The target was a GCN5-related N-acetyltransferase from Marinomonas.

Target sequence: MITWHCQAFSELANYTLYDLLKLRSDVFVVEQNCVFPDMDNLDTLPNTRHLFALQNNKVVAYVRLLAKGDCYPDHSSIGRVVVAQESRKDKLGHVLMTNAIKETLNLWPDSPIKIGAQSHLERFYQSHGFITVSEPYMEDGIEHYLMTRETEVSL

Starting minibinder sequence: GLTEAEKAELRRIGQIIPLEDLADMPFPPETPEEREAYQAFLRIWARIRAEGTEADKDEIFRIVEEAQ

Computed backbone of the complex, before any changes:
């Protein structure tokens, strides 16, 4: 039923690209009332990967994976983490993050991962091995922490 | 700590938004009511981060969960 895909920008079909960007925009720009350039030119970098779930030909979960050096000089990054509202009851957020970490470490096994996490989601990211490494800061009207995860896979 | 007004607001928010939507992942709002409740939650969260404690953060989630 749900299928997982990890694609570079050049591999995305036009309608898939539109659908994942719409989901991302609906969450960050519309829902959170944050006025910021969601399309920040990192989407088209050659090493960027778009990881997403399809159900009934709709994107129901999405995350962007960035290589070391493209966002943080010494870390890869996972960002733009979203789940469609109709899919929240399936614990898809945890599956999305598990798959994101697995794929990020597969692509860049020597790069620890850094994220800017909304502070009310700290415990969610901690359950996936992230550790808070900054004081809270405001970004686009929402409080954030910087968090990092080492490359070691815990079983 | 949380004021009584904030506790009442959190109970109202909990009747509108499931706890897992606040704690586990961001989500698109389906309705103006859900959007308003999410913004109210963020305002309380920001005040508690600035002036509260970790126990107050736990209480936020407890109150929302109990209101479900």
């Amino acid at each position: 039923m749900i299928t997982w895909h990890c694609q570079a920008f050049s591999e995305l079909a036009n309608y898939t690209l539109y659908d994942l960007l719409k989901l991302r925009s609906d969450v960050f720009v519309v829902e959170q009332n944050c006025v910021f350039p969601d399309m920040d030119n990192l989407d088209t970098l050659p090493n960027t990967r778009h990881l997403f779930a399809l159900q009934n030909n709709k994107v129901v979960a999405y995350v962007r994976l960035l290589a070391k050096g493209d966002c943080y000089p010494d870390h890869s990054s996972i960002g733009r983490v979203v789940v469609a509202q109709e899919s929240r009851k399936d614990k898809l957020g945890h599956v999305l993050m598990t798959n994101a970490i697995k794929e990020t470490l597969n692509l860049w096994p020597d790069s620890p991962i850094k994220i800017g996490a909304q502070s009310h989601l700290e415990r969610f990211y901690q359950s996936h091995g992230f550790i808070t490494v900054s004081e809270p800061y405001m970004e686009d009207g929402i409080e954030h922490y910087l968090m990092t995860r080492e490359t070691e896979v815990s079983l | 700590g949380l004021t009584e007004a904030e506790k009442a607001e959190l109970r109202r928010i909990g009747q509108i938004i499931p706890l897992e939507d606040l704690a586990d992942m961001p989500f698109p709002p389906e309705t103006p009511e859900e959007r308003e409740a999410y913004q109210a939650f963020l305002r309380i969260w920001a005040r508690i981060r600035a002036e509260g404690t970790e126990a107050d953060k736990d209480e936020i989630f407890r109150i929302v969960e109990e209101a479900q």

All structures, and the effect of every sequence change, were predicted by computer rather than measured.

## Design 1: Asp21

With serine in place of the binder's Asp21, predicted binding was stronger. The starting binder could not be placed reliably on the target, whereas this one settled into position, with Ser21 in helix 2 hydrogen-bonding to the target's Arg88. With no earlier pose to compare, the cause remained uncertain. This design became the current lead.

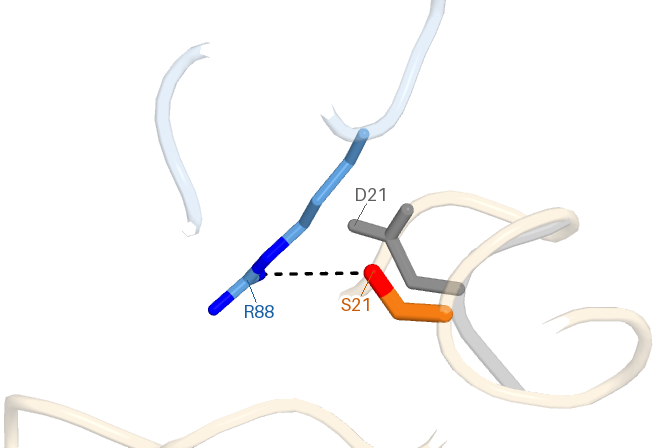
Serine (orange) in place of Asp21 (gray), with the target's Arg88 (blue). Throughout, dashed lines are the polar contacts of just the one model drawn; some don't hold up in repeat predictions, and the text doesn't count them.

## Design 2: Glu54

For lysine in place of Glu54, modelled binding was lower than for the current lead. Glu54, in helix 4, had made a salt bridge and a backbone hydrogen bond with the target's Arg123. Lysine left the binder without a dependable pose, probably because the attraction had turned into repulsion between positive charges.

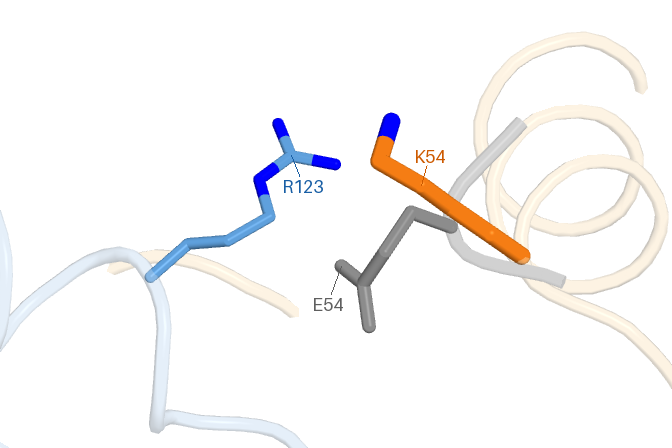
Lysine in place of Glu54, with the target's Arg123.

## Design 3: Phe61

When threonine was introduced in place of Phe61, the predicted complex was weaker. Phe61, in helix 4, had only grazed the target's His120, yet its replacement made the binder's placement uncertain. So faint a contact hardly explained this; the ring may have supported the binder's own fold.

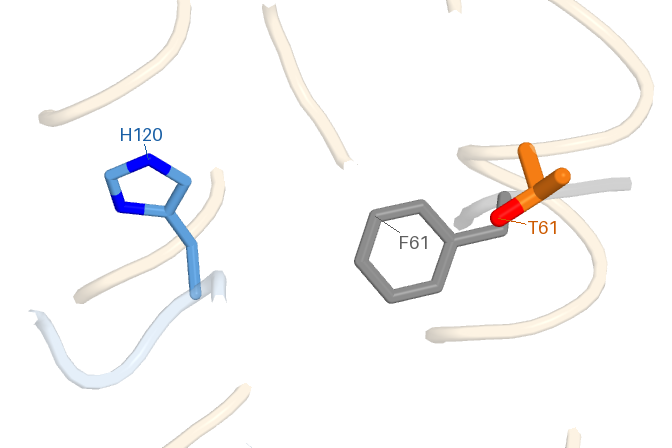
Threonine in place of Phe61, with the target's His120.

## Design 4: Gln39

Predicted binding with leucine in place of Gln39 was about the same. In helix 3, glutamine had brushed the target's Gln32, while leucine rested against the target's Val29 and Val30. A plausible new hydrophobic contact thus brought no clear benefit, and the change was not kept.

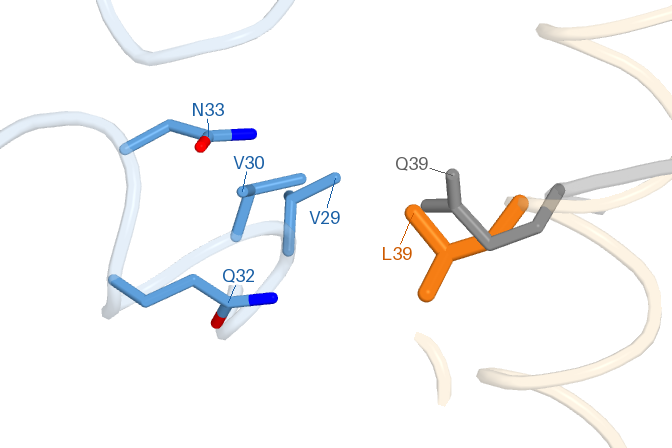
Leucine in place of Gln39, with the target's Val29, Val30, Gln32 and Asn33.

## Design 5: Glu34

For lysine in place of Glu34, computed binding held roughly steady. Either side chain at this helix 3 position only skimmed the target's Gln85. Unlike at position 54, there was no salt bridge to break, which probably made charge reversal tolerable. Glu34 stayed.

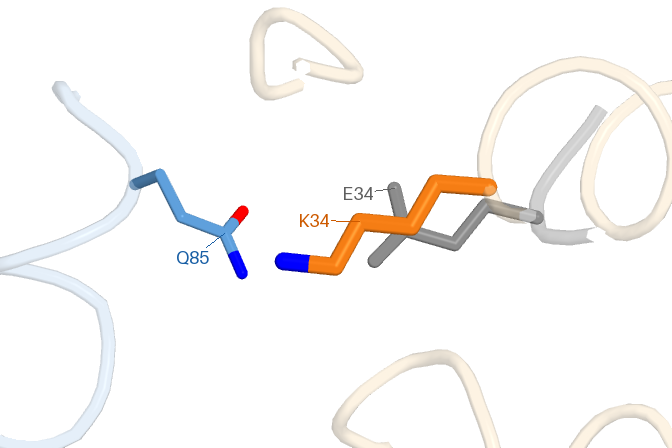
Lysine in place of Glu34, with the target's Gln85.

## Design 6: Phe27

With glutamate in place of Phe27, the modelled complex was weaker. Phe27, in the loop between helices 2 and 3, had lain against the target's Arg88. Glutamate might have seemed a natural partner for arginine, but no reliable pose emerged. Aromatic rings can stack on arginine's flat, charged group, and that may have mattered more here.

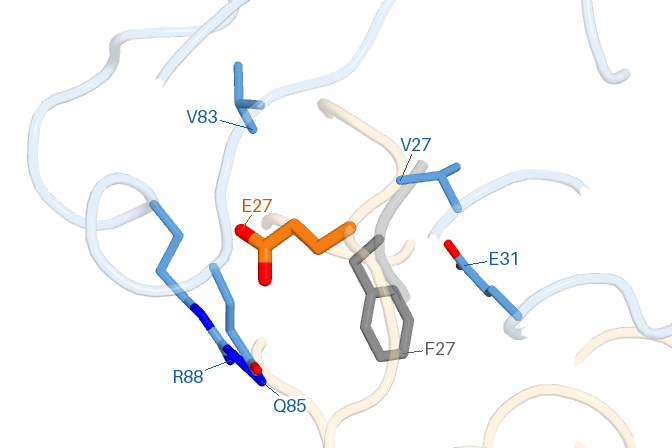
Glutamate in place of Phe27, with target residues including Glu31, Val83 and Arg88.

## Design 7: Pro26

Binding with methionine in place of Pro26 was predicted to be much the same. This loop position traded contact with the target's Leu121 for its Gln118. Elsewhere, binder Leu22 gained a backbone hydrogen bond to target His120, and binder Glu34 a salt bridge with target Arg88. These brought no net advantage, so proline remained.

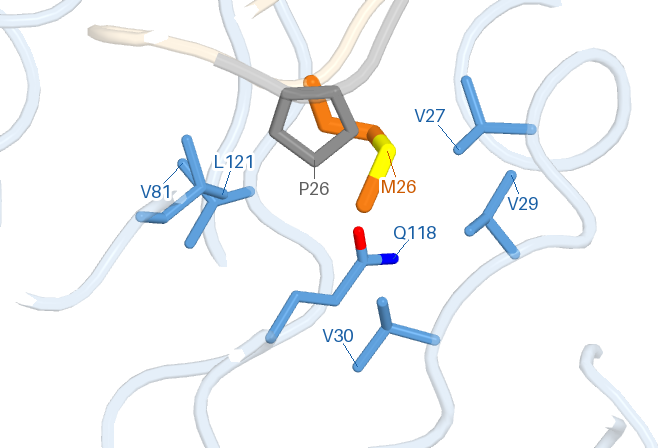
Methionine in place of Pro26, with target residues including Val81, Gln118 and Leu121.

## Design 8: Met25

For glutamate in place of Met25, expected binding was about level. In the loop, methionine had touched the target's Val81, Val83, Gly93 and Phe124; glutamate kept Val83 and Gly93 and hydrogen-bonded to the latter's backbone. Binder Leu22 gained a backbone hydrogen bond to target His120 and binder Pro26 reached target Val81, while binder Glu30 left target Gln85. Gains and losses perhaps cancelled, and the current lead stood.

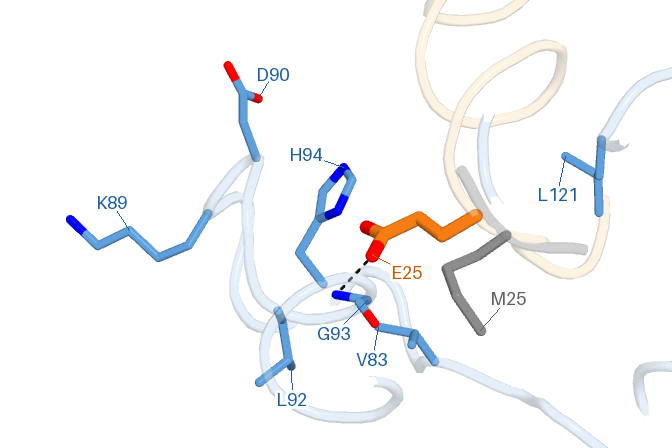
Glutamate in place of Met25, with target residues including Val83, Gly93 and His94.

## Design 9: Arg49

When lysine was put in place of Arg49, the predicted complex was weaker. From helix 3, arginine had pressed against the target's Pro136 and Glu143, forming a salt bridge with the latter. Lysine preserved the charge but gave no trustworthy pose, suggesting that arginine's reach and broad tip also counted.

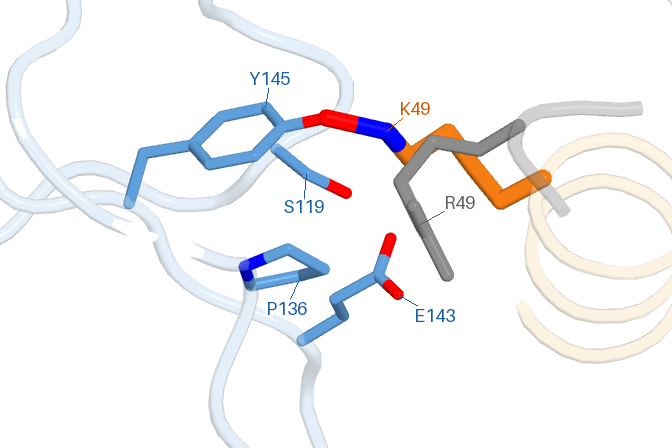
Lysine in place of Arg49, with the target's Ser119, Pro136, Glu143 and Tyr145.

## Design 10: Phe41

Modelled binding with histidine in place of Phe41 was weaker. Phe41, in helix 3, had sat against the target's His120, and without it the binder's position became unclear. A smaller, more polar ring was probably a poor substitute for that hydrophobic surface.

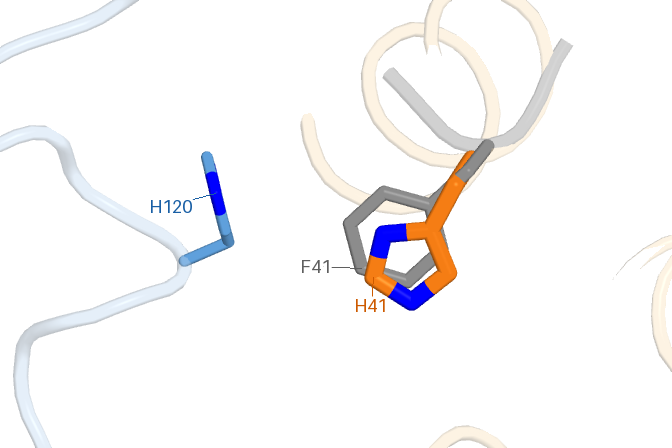
Histidine in place of Phe41, overlaid on the earlier design's pose, with the target's His120.

## Design 11: Glu30

For aspartate in place of Glu30, predicted binding was essentially steady. Both loop residues lay against the target's Gln85, and the shorter aspartate added a hydrogen bond to it. Such bonds often gain little because they replace bonds to water, which may have applied here. Glu30 was retained.

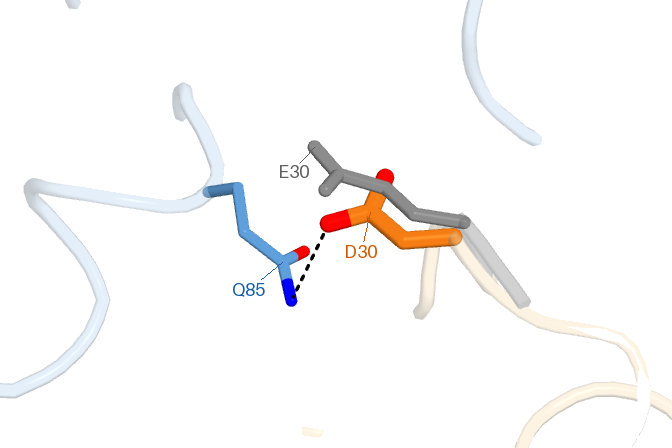
Aspartate in place of Glu30, with the target's Gln85.

## Design 12: Pro28

When tyrosine was introduced in place of Pro28, the modelled complex was tighter. In the loop, proline had touched the target's Asp26 and Val27. Tyrosine packed against the target's Val27 and Val82 and hydrogen-bonded to its Val81 backbone. A ring with a polar tip plausibly suited valines beside an available backbone group.

The binder also adjusted elsewhere. Its Asp24 met target His94, its Met25 exchanged target Val81 and Phe124 for Arg88, its Glu34 formed a salt bridge with that arginine, and its Tyr38 lost a hydrogen bond to target Gln118. This design, carrying Ser21 and Tyr28, became the current lead.

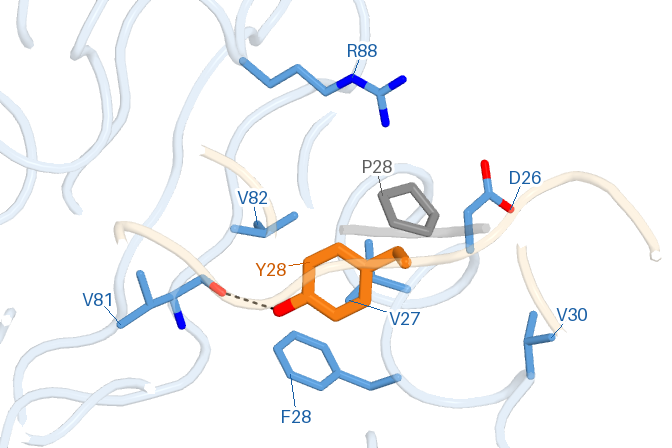
Tyrosine in place of Pro28, with target residues including Asp26, Val27, Val81 and Val82.

## Design 13: Met25

Predicted binding with glycine in place of Met25 was stronger. Methionine had leaned on the target's Val83, Arg88 and Gly93, whereas glycine only brushed Arg88, Leu121 and Phe124. However, binder Ser21 and Pro26 gained backbone hydrogen bonds to target Arg88, and binder Asp24 a hydrogen bond to target His94, although binder Glu34 lost its salt bridge. Removing the side chain may have let the loop settle better. Gly25 joined the current lead.

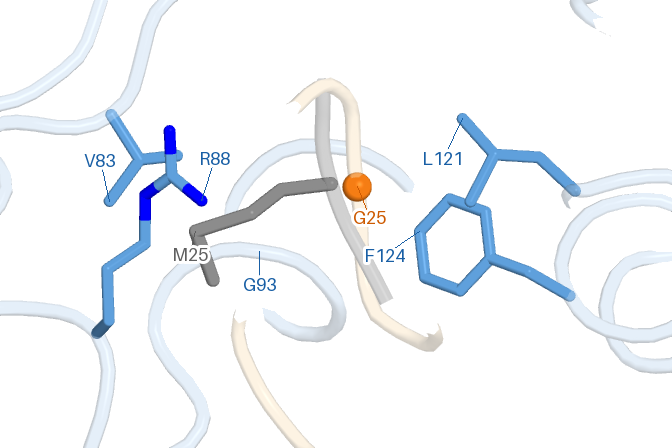
Glycine in place of Met25, with the target's Val83, Arg88, Gly93, Leu121 and Phe124.

## Design 14: Pro26

For isoleucine in place of Pro26, computed binding was far lower. Isoleucine kept proline's contacts with the target's Val81 and Leu121, but binder positions 21 and 26 lost their backbone hydrogen bonds to target Arg88. Binder Tyr28 also lost contacts it had by then made with target Phe28 and Gln32. Proline's rigid ring had probably helped shape the glycine-containing loop.

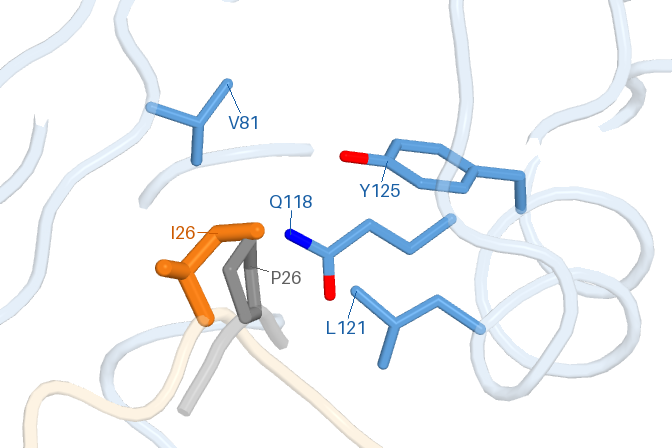
Isoleucine in place of Pro26, with the target's Val81, Gln118, Leu121 and Tyr125.

## Design 15: Pro18

With serine in place of Pro18, the predicted complex was little different. Proline, in the loop before helix 2, had rested on the target's Lys89, while serine found no lasting partner. A close approach of like charges, binder Glu30 and target Glu31, also disappeared, possibly offsetting the loss. The change was not carried forward.

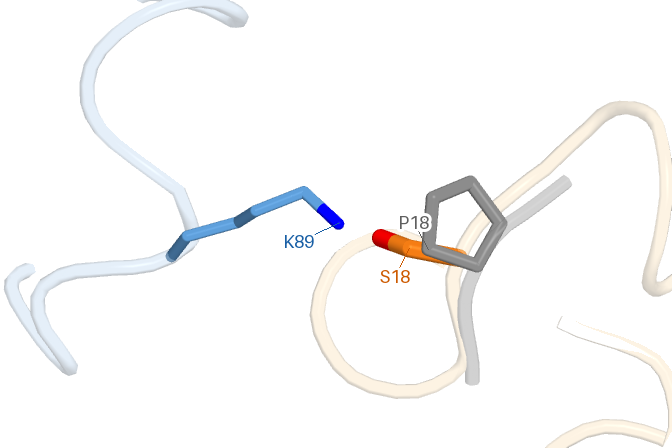
Serine in place of Pro18, with the target's Lys89.

## Design 16: Pro26

Modelled binding with phenylalanine in place of Pro26 was far weaker. The ring reached the target's Gly93, Phe124 and Tyr125 as well as Val81 and Leu121, and binder Leu22 and Tyr38 gained hydrogen bonds to target His120. Binder Glu30 also moved clear of target Glu31.

Yet, as with isoleucine, the backbone bonds from positions 21 and 26 to target Arg88 vanished, so loop shape seemed to outweigh added contact. Methionine had been tolerated here, but before Tyr28, Gly25 and those bonds were present.

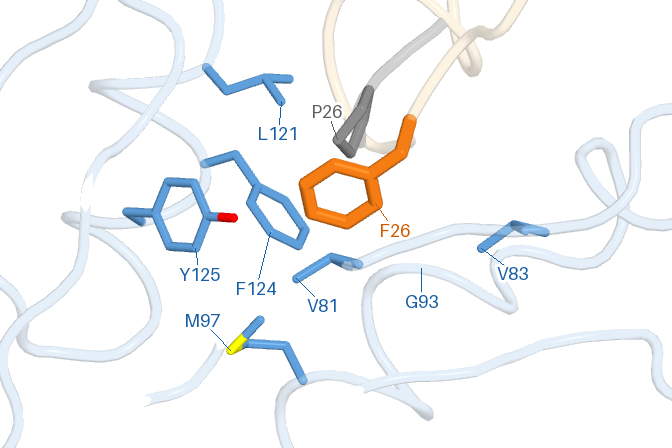
Phenylalanine in place of Pro26, with target residues including Val81, Gly93, Leu121, Phe124 and Tyr125.

## Design 17: Ala46

For valine in place of Ala46, predicted binding was higher. Alanine, in helix 3, had scarcely reached the target's Glu143, whereas valine packed against it. Even a charged side chain has a nonpolar stem, and valine may have filled a gap beside this one, the salt-bridge partner of binder Arg49. Val46 entered the current lead.

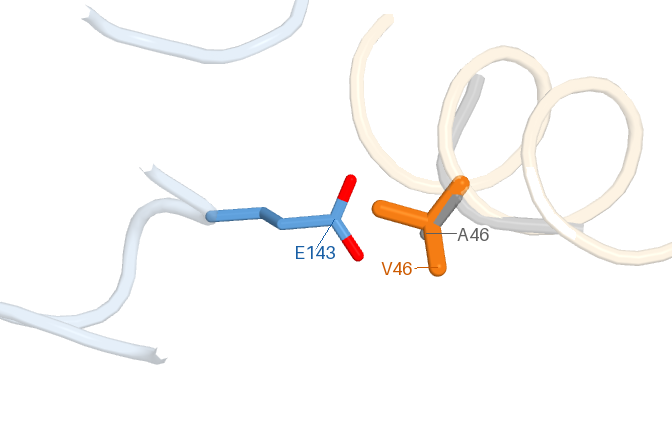
Valine in place of Ala46, with the target's Glu143.

## Design 18: Gly25

When aspartate was put in place of Gly25, the computed complex was far weaker. Glycine had lightly touched the target's Leu121 and Phe124; with aspartate, no convincing pose remained. Glutamate had matched methionine in an earlier loop, so charge alone was an incomplete explanation. The rearranged loop more likely depended on glycine's small size or backbone freedom.

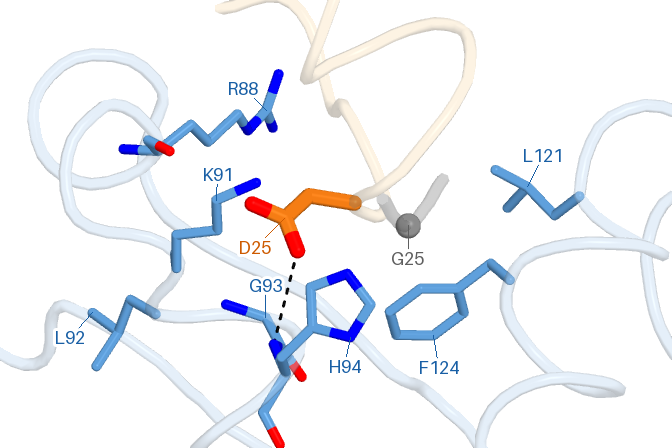
Aspartate in place of Gly25, with target residues including Arg88, His94, Leu121 and Phe124.

## Design 19: Tyr38

Predicted binding with isoleucine in place of Tyr38 was weaker. Tyrosine, in helix 3, had lain against the target's His120, while isoleucine made no consistent contact with the target. The shorter, branched side chain apparently could not replace the ring, and Tyr38 stayed.

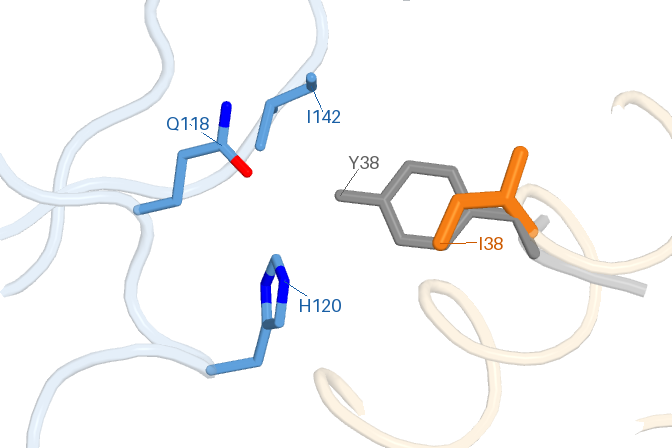
Isoleucine in place of Tyr38, with the target's Gln118, His120 and Ile142.

## The final design and its interface

Design 17 was the best overall, with far stronger predicted binding than the start. It carried serine in place of Asp21, glycine in place of Met25, tyrosine in place of Pro28 and valine in place of Ala46.

Final sequence: GLTEAEKAELRRIGQIIPLESLADGPFYPETPEEREAYQAFLRIWVRIRAEGTEADKDEIFRIVEEAQ

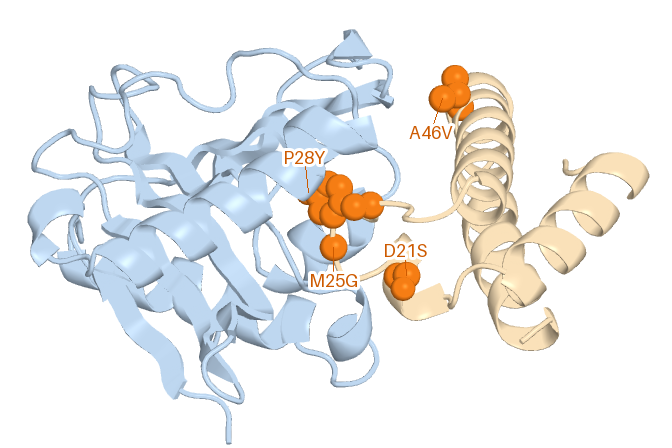
The final complex, with the target pale blue, the binder pale orange and the side chains that differed from the start as orange spheres.

In the binder's loop, the predictions favored glycine at 25, proline at 26 against target Val81 and Leu121, phenylalanine at 27, and tyrosine at 28 against target Val27, Phe28 and Val82, with a hydrogen bond to the Val81 backbone. Binder Asp24, never varied, hydrogen-bonded to target His94. Serine was preferred to aspartate at 21, although the bonds to target Arg88 seen along the way were not among the final contacts.

Along the binder's helices, the predictions favored aromatic Tyr38 and Phe41 against target His120, a compact hydrophobic valine at 46 and arginine at 49 against target Glu143, and an acidic residue at 54 facing target Arg123. Binder Trp45, against target Ser119 and His120, and binder Asp58, paired with target Arg123, completed this surface but went untested.

The changes to avoid, by these predictions, were charge reversal at 54, lysine at 49, loss of the original aromatic residues at 27, 38, 41 or 61, and aspartate at 25 or bulky residues at 26 in the final loop. Positions 18, 30, 34 and 39 tolerated the substitutions tried. Overall, the predictions favored preserving loop shape, aromatic packing and the salt bridges to target Arg123 and Glu143 over simply adding contacts.